Designing a minibinder against an addiction module antitoxin

This site on an addiction module antitoxin from the Terrabacteria group poses a problem of mixed chemistry. Its helices expose leucine, isoleucine and methionine among acidic and basic residues, so a binder must cover a greasy surface while accommodating the charges beside it.

Target sequence: MSKISIEVSPETAAAYQSASSEEKERVRILIDLLMRRPSEDDSDFLGKLMDEISDRAEARGLTPEILESLLNEP

Starting minibinder, 94 residues: SNLSVKELAKLIKIVDKMDLSIERKVEIVMYALRIVYYGPKGKGDLDLQLESIELVVSFHKKMIEQSNDEDQKAELAIRVMIMDLDYDKVKAQQ

Predicted complex (target, then binder):
């Protein structure tokens, strides 16, 4: 395990210090995600996000035909 | 099914005005992005991919400004970061 130091606003520092373990873990995951090089193509985070959200939307009844209906209504 | 970038932009305007939660609005818009991205025109049209990401990022930022829920703001901000990373990846292919 390694440590890094970054300068943040006093408000950000206070929020992090008071955050739950789960919230701090989300911050660590985001830092790791952002520091990955674009040339490493073994992850498709946007594709996975779109698939997850689309599965949820379709389970709720959303279809491409409904989108077309929205676009065509006066 | 097929969806153009112009239709995506129009859909965003329609959804923005609907009486729906922020969560439902961003869900519909992300669903539409996927259709544009994986549609026949989206695969191999890098300009279309870049423009569609820009539209959806802009909408998410608007929803962040409207939200009164700090957990929701954080989740939407992570989505914006994911989309910005993909934007840079697509841009590098040009």
């Amino acid at each position: 395990m390694s440590k890094i130091s970054i300068e943040v606003s006093p408000e950000t520092a206070a929020a992090y210090q008071s955050a739950s373990s789960e919230e701090k873990e989300r911050v660590r995951i985001l830092i790791d995600l952002l520091m990955r090089r674009p040339s490493e193509d073994d992850s498709d985070f946007l594709g996975k996000l779109m698939d997850e959200i689309s599965d949820r939307a379709e389970a709720r009844g959303l279809t491409p035909e409904i989108l077309e209906s929205l676009l065509n209504e006066p | 099914s097929n969806l153009s970038v112009k239709e995506l932009a129009k859909l965003i305007k329609i959804v923005d005005k609907m009486d729906l939660s922020i969560e439902r609005k961003v869900e519909i818009v992300m669903y539409a992005l996927r259709i544009v991205y994986y549609g026949p025109k989206g695969k191999g049209d890098l300009d279309l991919q870049l423009e569609s990401i820009e539209l959806v990022v802009s909408f998410h930022k608007k929803m962040i400004e409207q939200s009164n829920d700090e957990d929701q703001k954080a989740e939407l901000a992570i989505r914006v970061m994911i989309m910005d990373l993909d934007y840079d990846k697509v841009k590098a292919q040009q």

All structures and outcomes here are computed, so the rankings reflect predicted interface scores, not measured affinities.

Initially, binder helix 1 lies against target L67, L70 and L71, helix 2 follows the target from L49 to L67, and helix 5 meets target L30, L33, F45 and L46. Each design mutates the best binder so far, called the template. Mutated residues always belong to the binder, and their contact partners to the target.

Design 1. Y38R+E75D+L85Y changes a tyrosine resting on target M50, a glutamate without a steady partner, and a leucine against target L33 and L34. The result is a better predicted binder and becomes the template. R38 keeps M50 and adds salt bridges to D44 and D51, while Y85 spreads over the target loop around P38 and hydrogen-bonds to D41. D75 only grazes R26. Either the charge pairing or the broader aromatic contact could explain the gain.

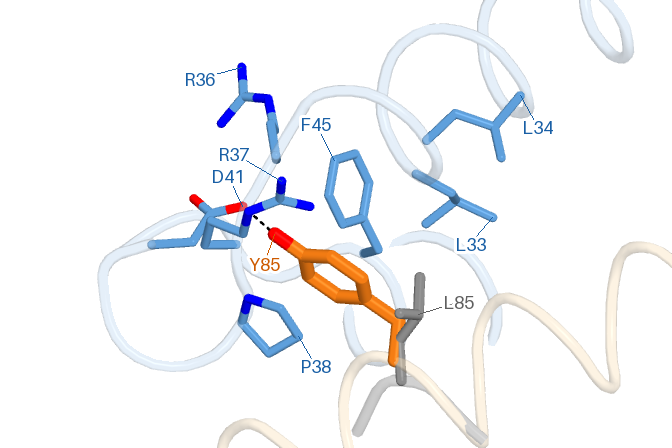
L85Y, with the old side chain gray, the new one orange, and target residues including L33, P38, D41 and F45 blue. Only one of the repeated predictions is pictured each time, with dashes for its possible hydrogen bonds; the description keeps to bonds found in a majority of the models.

Design 2. In S1H+L11R+Y31F+L33D, the outgoing S1 touches target P64, L11 meets L67, L70 and L71, Y31 spans a surface from S54 to L67, and binder L33 covers M50. The design ranks far lower, and its placement is too uncertain to read contacts. Putting charges at two hydrophobic contacts is a plausible cause.

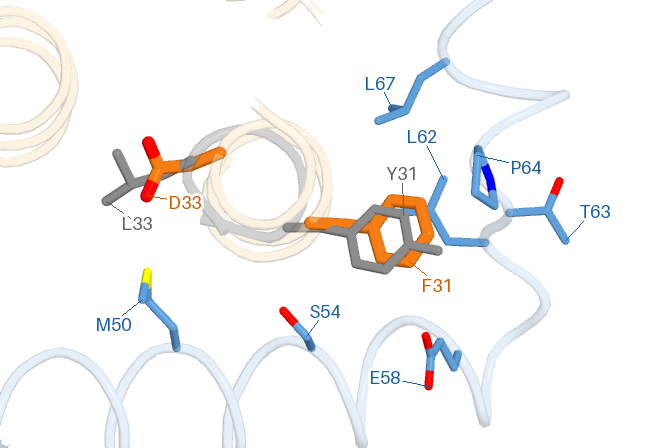
Y31F+L33D, overlaid on the template's pose, near target M50, E58, L62 and P64.

Design 3. L11E+M30L+Y31W+D75A revisits L11 and Y31, along with M30, which contacts target L49, M50 and I53, and D75, at the fringe of R26. By the score it is far inferior. E11 loses L70, L30 loses M50 and W31 loses E58, while A75 stays marginal. A carboxylate among leucines looks costly, though the other losses may contribute.

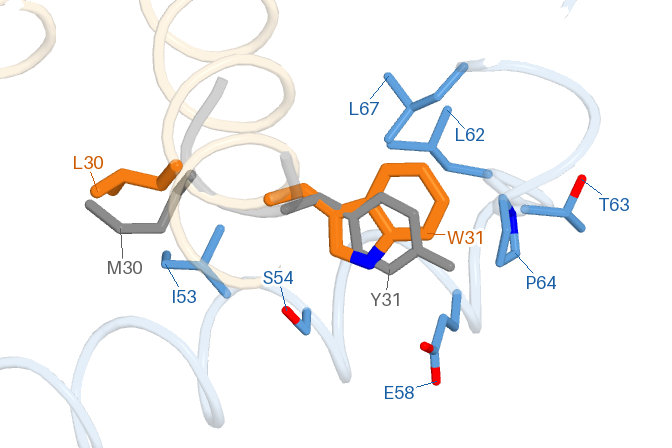
Y31W+M30L beside target I53, E58, L62 and P64.

Design 4. R34E+I82L+D88A replaces an arginine bridging target D51 and E58, an isoleucine nestled among I29, F45, L46 and L49, and an aspartate against P38. This is a much poorer predicted binder. E34 now faces D51 with like charge, L82 retains only F45, and A88 still meets P38. Repulsion and looser packing probably both matter.

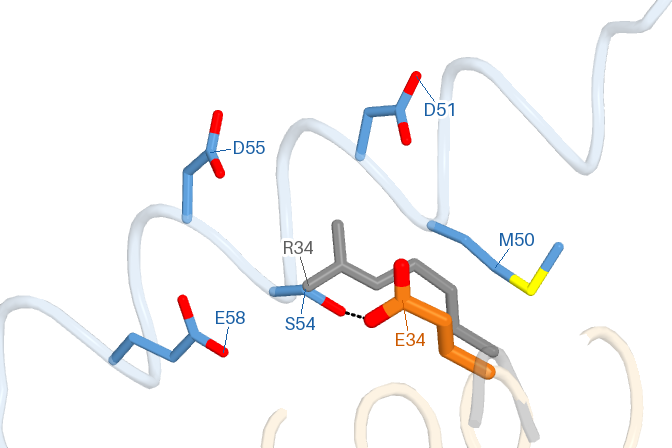
R34E near target M50, D51, S54 and E58.

Design 5. R34I+I78D+R79M changes the same arginine, plus I78, against target R26 and L30, and R79, against target L49 and I53. It ranks far below the template. I34 lies along the target helix but cannot form salt bridges, D78 brings a charge to L30, and M79 keeps L49. The likely lesson is that nonpolar contact cannot replace charge pairing at position 34, although D78 confounds that reading.

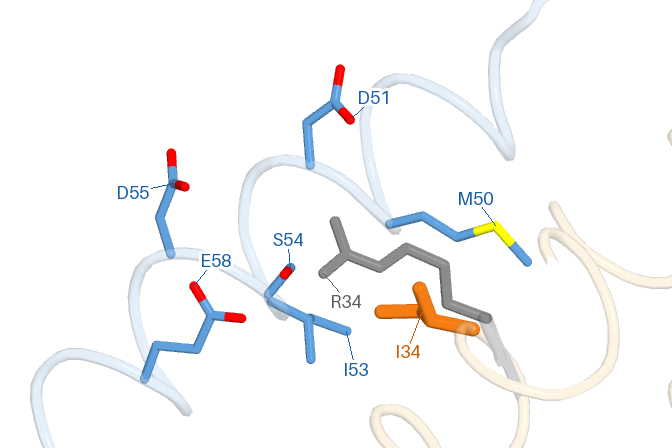
R34I alongside target M50, D51, I53 and E58.

Design 6. K10V+L11T+R24D+L33Y alters K10, hydrogen-bonded to the target L71 backbone, L11 in the leucine patch, R24 beside R60, and binder L33 on M50. The combination is far inferior by the score. D24 gains a salt bridge to R60 and Y33 reaches L46, but V10 loses the hydrogen bond and T11 scarcely reaches the leucines. A loosened helix 1 may outweigh the additions.

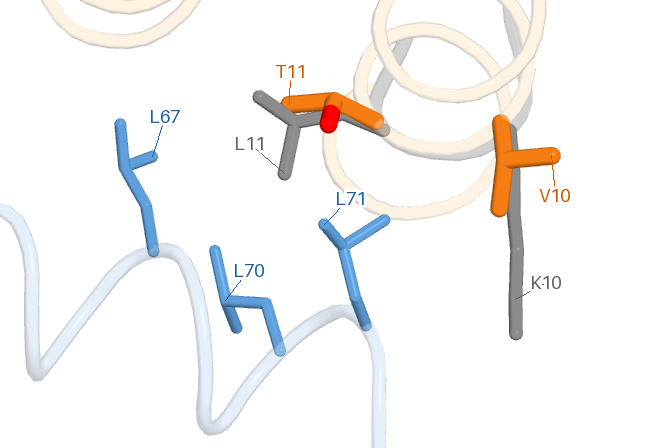
L11T+K10V facing target L67, L70 and L71.

Design 7. S1N+A32V+R79F+I82L changes S1 on target P64, A32 at the edge of L67, R79 on target L49 and I53, and I82 in its hydrophobic cluster. A much poorer predicted binder results. N1 and F79 preserve their packing and V32 settles against L67, but L82 holds only L49. Both designs with I82L shed contacts there, suggesting that side-chain branching matters.

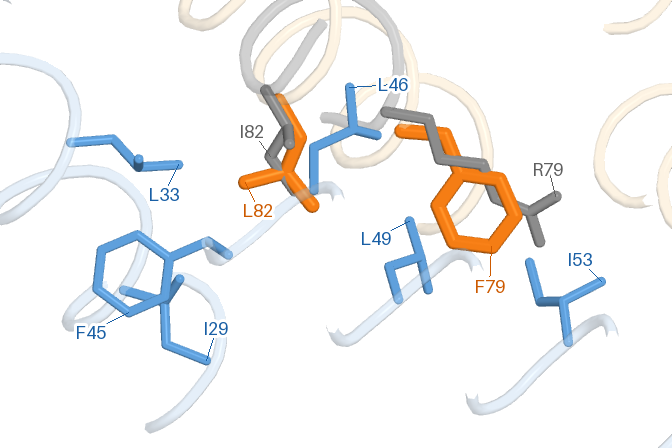
I82L+R79F among target I29, F45, L46, L49 and I53.

Design 8. S1W+I14Y+Y31V+Y85L enlarges the residues touching target P64 and L71 and shrinks the tyrosines covering the surfaces around L62 and P38. It ranks far lower, with no dependable model of the complex. Removing two broad aromatic contacts could be responsible, as could crowding from the larger residues.

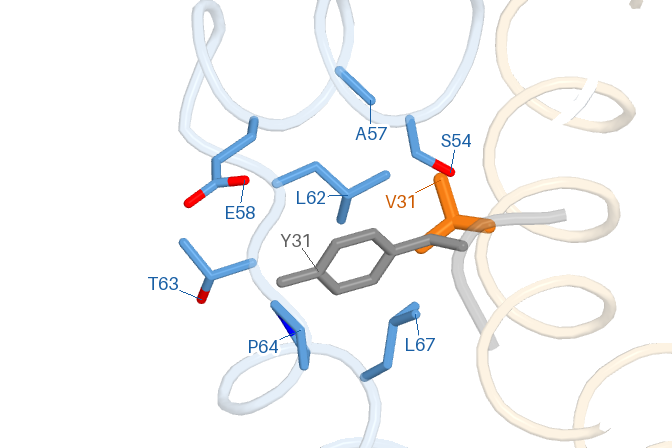
Y31V with target S54, E58, L62, P64 and L67.

Design 9. E7H+L33V+I53Q mutates binder residues that touch target L71, M50 and L46, respectively. The score marks it as far inferior. H7 keeps L71, but V33 and Q53 make only glancing contact, and binder R38 loses D44 and M50. Thinner coverage of the central hydrophobic patch is a reasonable explanation.

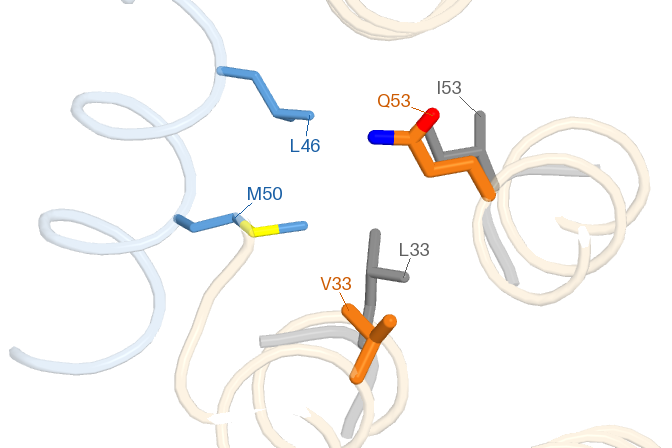
L33V+I53Q next to target L46 and M50.

Design 10. R34K+E65A+R79H+D88E changes R34, paired with target D51 and E58; E65, without a steady contact; R79, on target L49 and I53 near R56; and D88, on P38. It ranks higher, and all four mutations pass into the template. K34 retains the D51 salt bridge, H79 keeps L49, E88 keeps P38, and A65 remains unengaged. Relief of repulsion between position 79 and R56 may help, but no mutation is isolated.

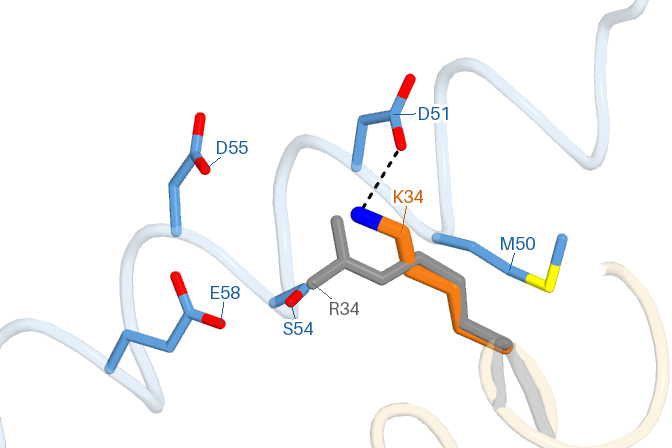
R34K near target M50, D51, S54 and E58.

Design 11. I14V+R38V+I53Y+M83W replaces I14 on target L71, R38 between D44 and D51, and binder I53 and M83, which touch L46, the latter lightly. This is a far poorer predicted binder than the new template. W83 engages L46, but V14 and Y53 only skim the target and V38 has no steady partner. Losing both salt bridges is a likely contributor.

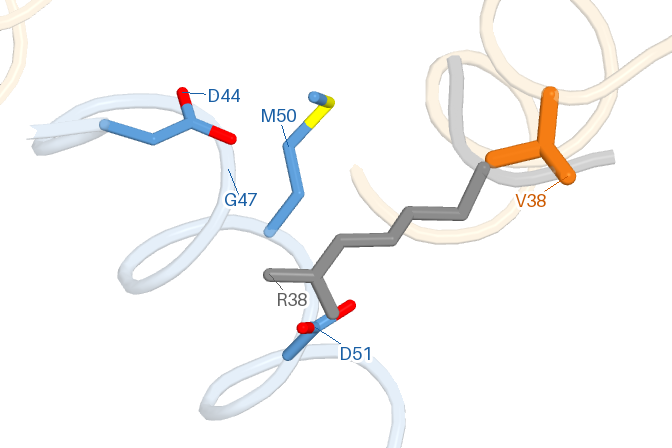
R38V opposite target D44, G47, M50 and D51.

Design 12. L11A+R38Y+D75S+D86I changes L11 among the target leucines, R38 between the aspartates, D75, now paired with R26, and D86, on L46 near D44. It falls far lower in rank and cannot be placed reliably. Lost packing and charge pairing presumably outweigh any relief of repulsion at D44.

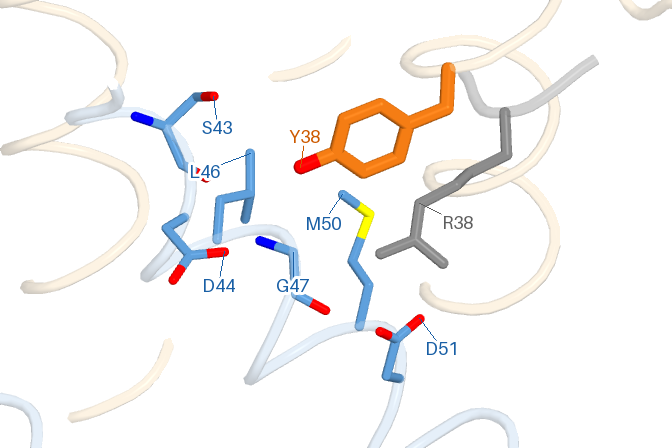
R38Y near target D44, L46, M50 and D51.

Design 13. R24M+I82Q+E88D+K89Q alters R24 beside target R60, I82 in its cluster, E88 on P38, and K89, which hydrogen-bonds to the backbone of D41 and S43. The design is greatly inferior by the score. M24 keeps R60, Q82 touches only target L33 and F45, and D88 and Q89 disengage. Helix 5 seems to suffer at both the hydrophobic cluster and the loop.

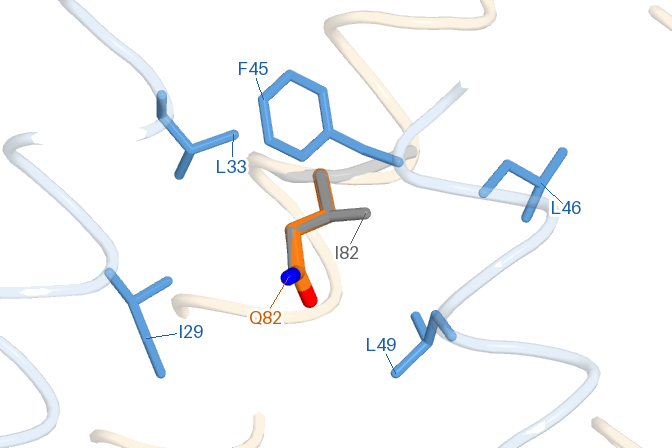
I82Q among target I29, L33, F45, L46 and L49.

Design 14. E27Q+Y31L+M81L+Y85F changes E27, salt-bridged to target R60; Y31, hydrogen-bonded to E58; M81, on L30; and Y85, hydrogen-bonded to D41. It ranks about level, and the template stays. Those polar bonds disappear and L81 makes only light contact, yet L31 still covers L62, T63, P64 and L67, and F85 still lies across the loop. Packing appears more important here than those bonds, and new contacts from binder I28 may compensate.

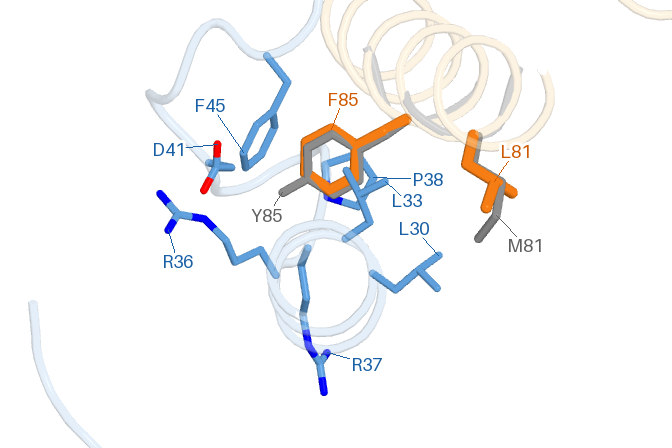
Y85F+M81L beside target L30, L33, P38, D41 and F45.

Design 15. E27L+Y31F+I53A+Y85F revisits the partners of target R60, E58 and D41, and trims binder I53 on L46. Predicted binding is essentially unchanged, so nothing is carried forward. L27 meets R56 and A57, A53 loses contact, and both phenylalanines keep broad footprints. The hydroxyls look dispensable, making Y31F an unlikely sole cause of the drop in design 2.

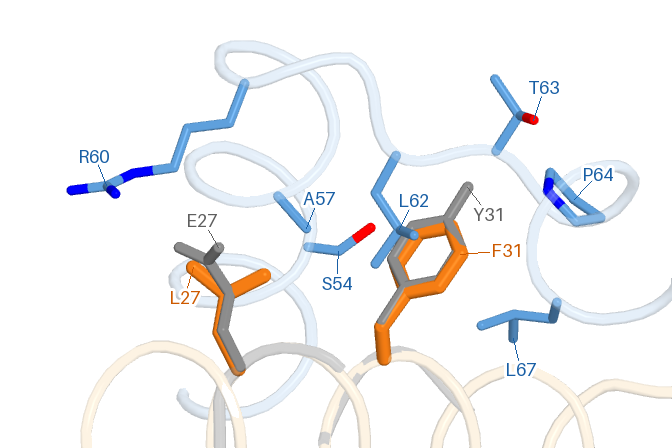
Y31F+E27L near target A57, R60, L62 and P64.

Design 16. M30W+K34R+D75E+Y85L changes M30 on target L49 and I53, the partners of D51 and R26, and the tyrosine over P38. It is a poorer predicted binder. W30 broadens its contacts and R34 pairs with D51, D55 and E58, but E75 and L85 lose steady contact. Gains on helix 2 apparently fail to offset losses on helix 5.

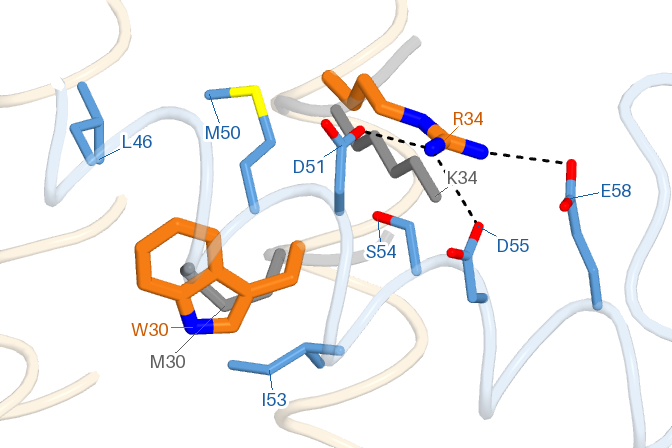
M30W+K34R along target L46, M50, D51, D55 and E58.

Design 17. M18K+R24Y+K61E replaces M18 on target L70, R24 beside R60, and K61, which has no steady partner. The score is comparable and the template is retained. K18 pairs with E73, Y24 brushes L62, and E61 stays unengaged. Better electrostatics may balance the contacts that helix 1 loses with L67 and L71.

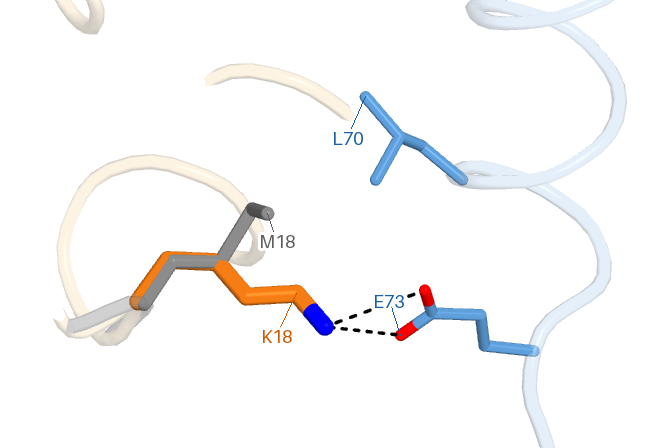
M18K with target L70 and E73.

Design 18. Y31L+D71W+D75A changes the tyrosine around target L62 and both aspartates paired with R26. This design ranks lower. L31 makes the same contacts as in design 14, W71 only grazes target E23 and R26, and A75 disengages. Since Y31L is tolerated in design 14, the missing R26 salt bridges are the likelier cause.

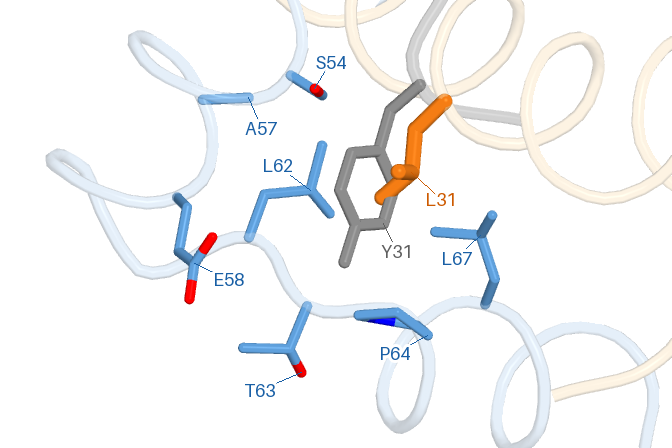
Y31L beside target E58, L62, P64 and L67.

Design 19. S1V+E23T+R38Q+M81D alters binder S1 and E23, lightly touching target P64 and R60 respectively, along with R38 between D44 and D51 and M81 on L30. It proves far inferior by the score. V1 rests against P64 and E68, but Q38 keeps only M50, and T23 and D81 lack steady partners. The lost salt bridges and a charge replacing a hydrophobic contact are both plausible causes.

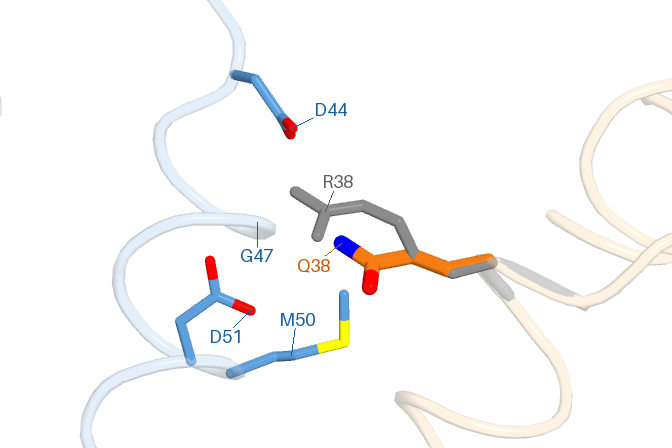
R38Q, with the template overlaid on the new pose, near target D44, G47, M50 and D51.

The best overall is design 10, carrying R34K+Y38R+E65A+E75D+R79H+L85Y+D88E. It is a far better predicted binder than the start, with a confidently modelled interface.

Final sequence: SNLSVKELAKLIKIVDKMDLSIERKVEIVMYALKIVYRGPKGKGDLDLQLESIELVVSFHKKMIAQSNDEDQKADLAIHVMIMDYDYEKVKAQQ

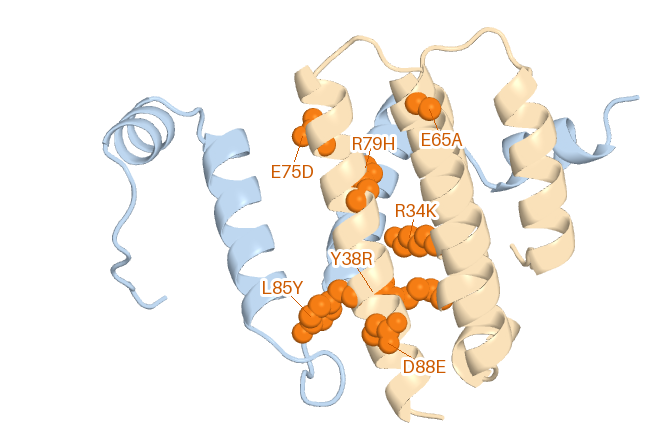
The final complex, with the target pale blue, the binder pale orange, and side chains that differ from the start as orange spheres.

Because mutations come in groups, preferences at single positions remain inferences. The predictions favor hydrophobic coverage along the whole site: binder L11 against the target's C-terminal leucines, binder L33 on M50, I78 and M81 on L30, and isoleucine at 82 among I29, F45, L46 and L49. Position 85 suits tyrosine or phenylalanine across the P38 loop, while position 31 accepts tyrosine, phenylalanine or leucine around L62 and P64.

Around that surface they favor complementary charge: lysine or arginine at 34 for target D51, arginine at 38 for D44 and D51, and aspartates at 71 and 75 for R26. The binder residues facing target R60 appear more forgiving. The predictions argue against putting polar or charged groups on the central hydrophobic contacts, shrinking or reshaping binder L11, L33 and I82, giving up the ring at 85, and removing the positive charge at 34 or 38.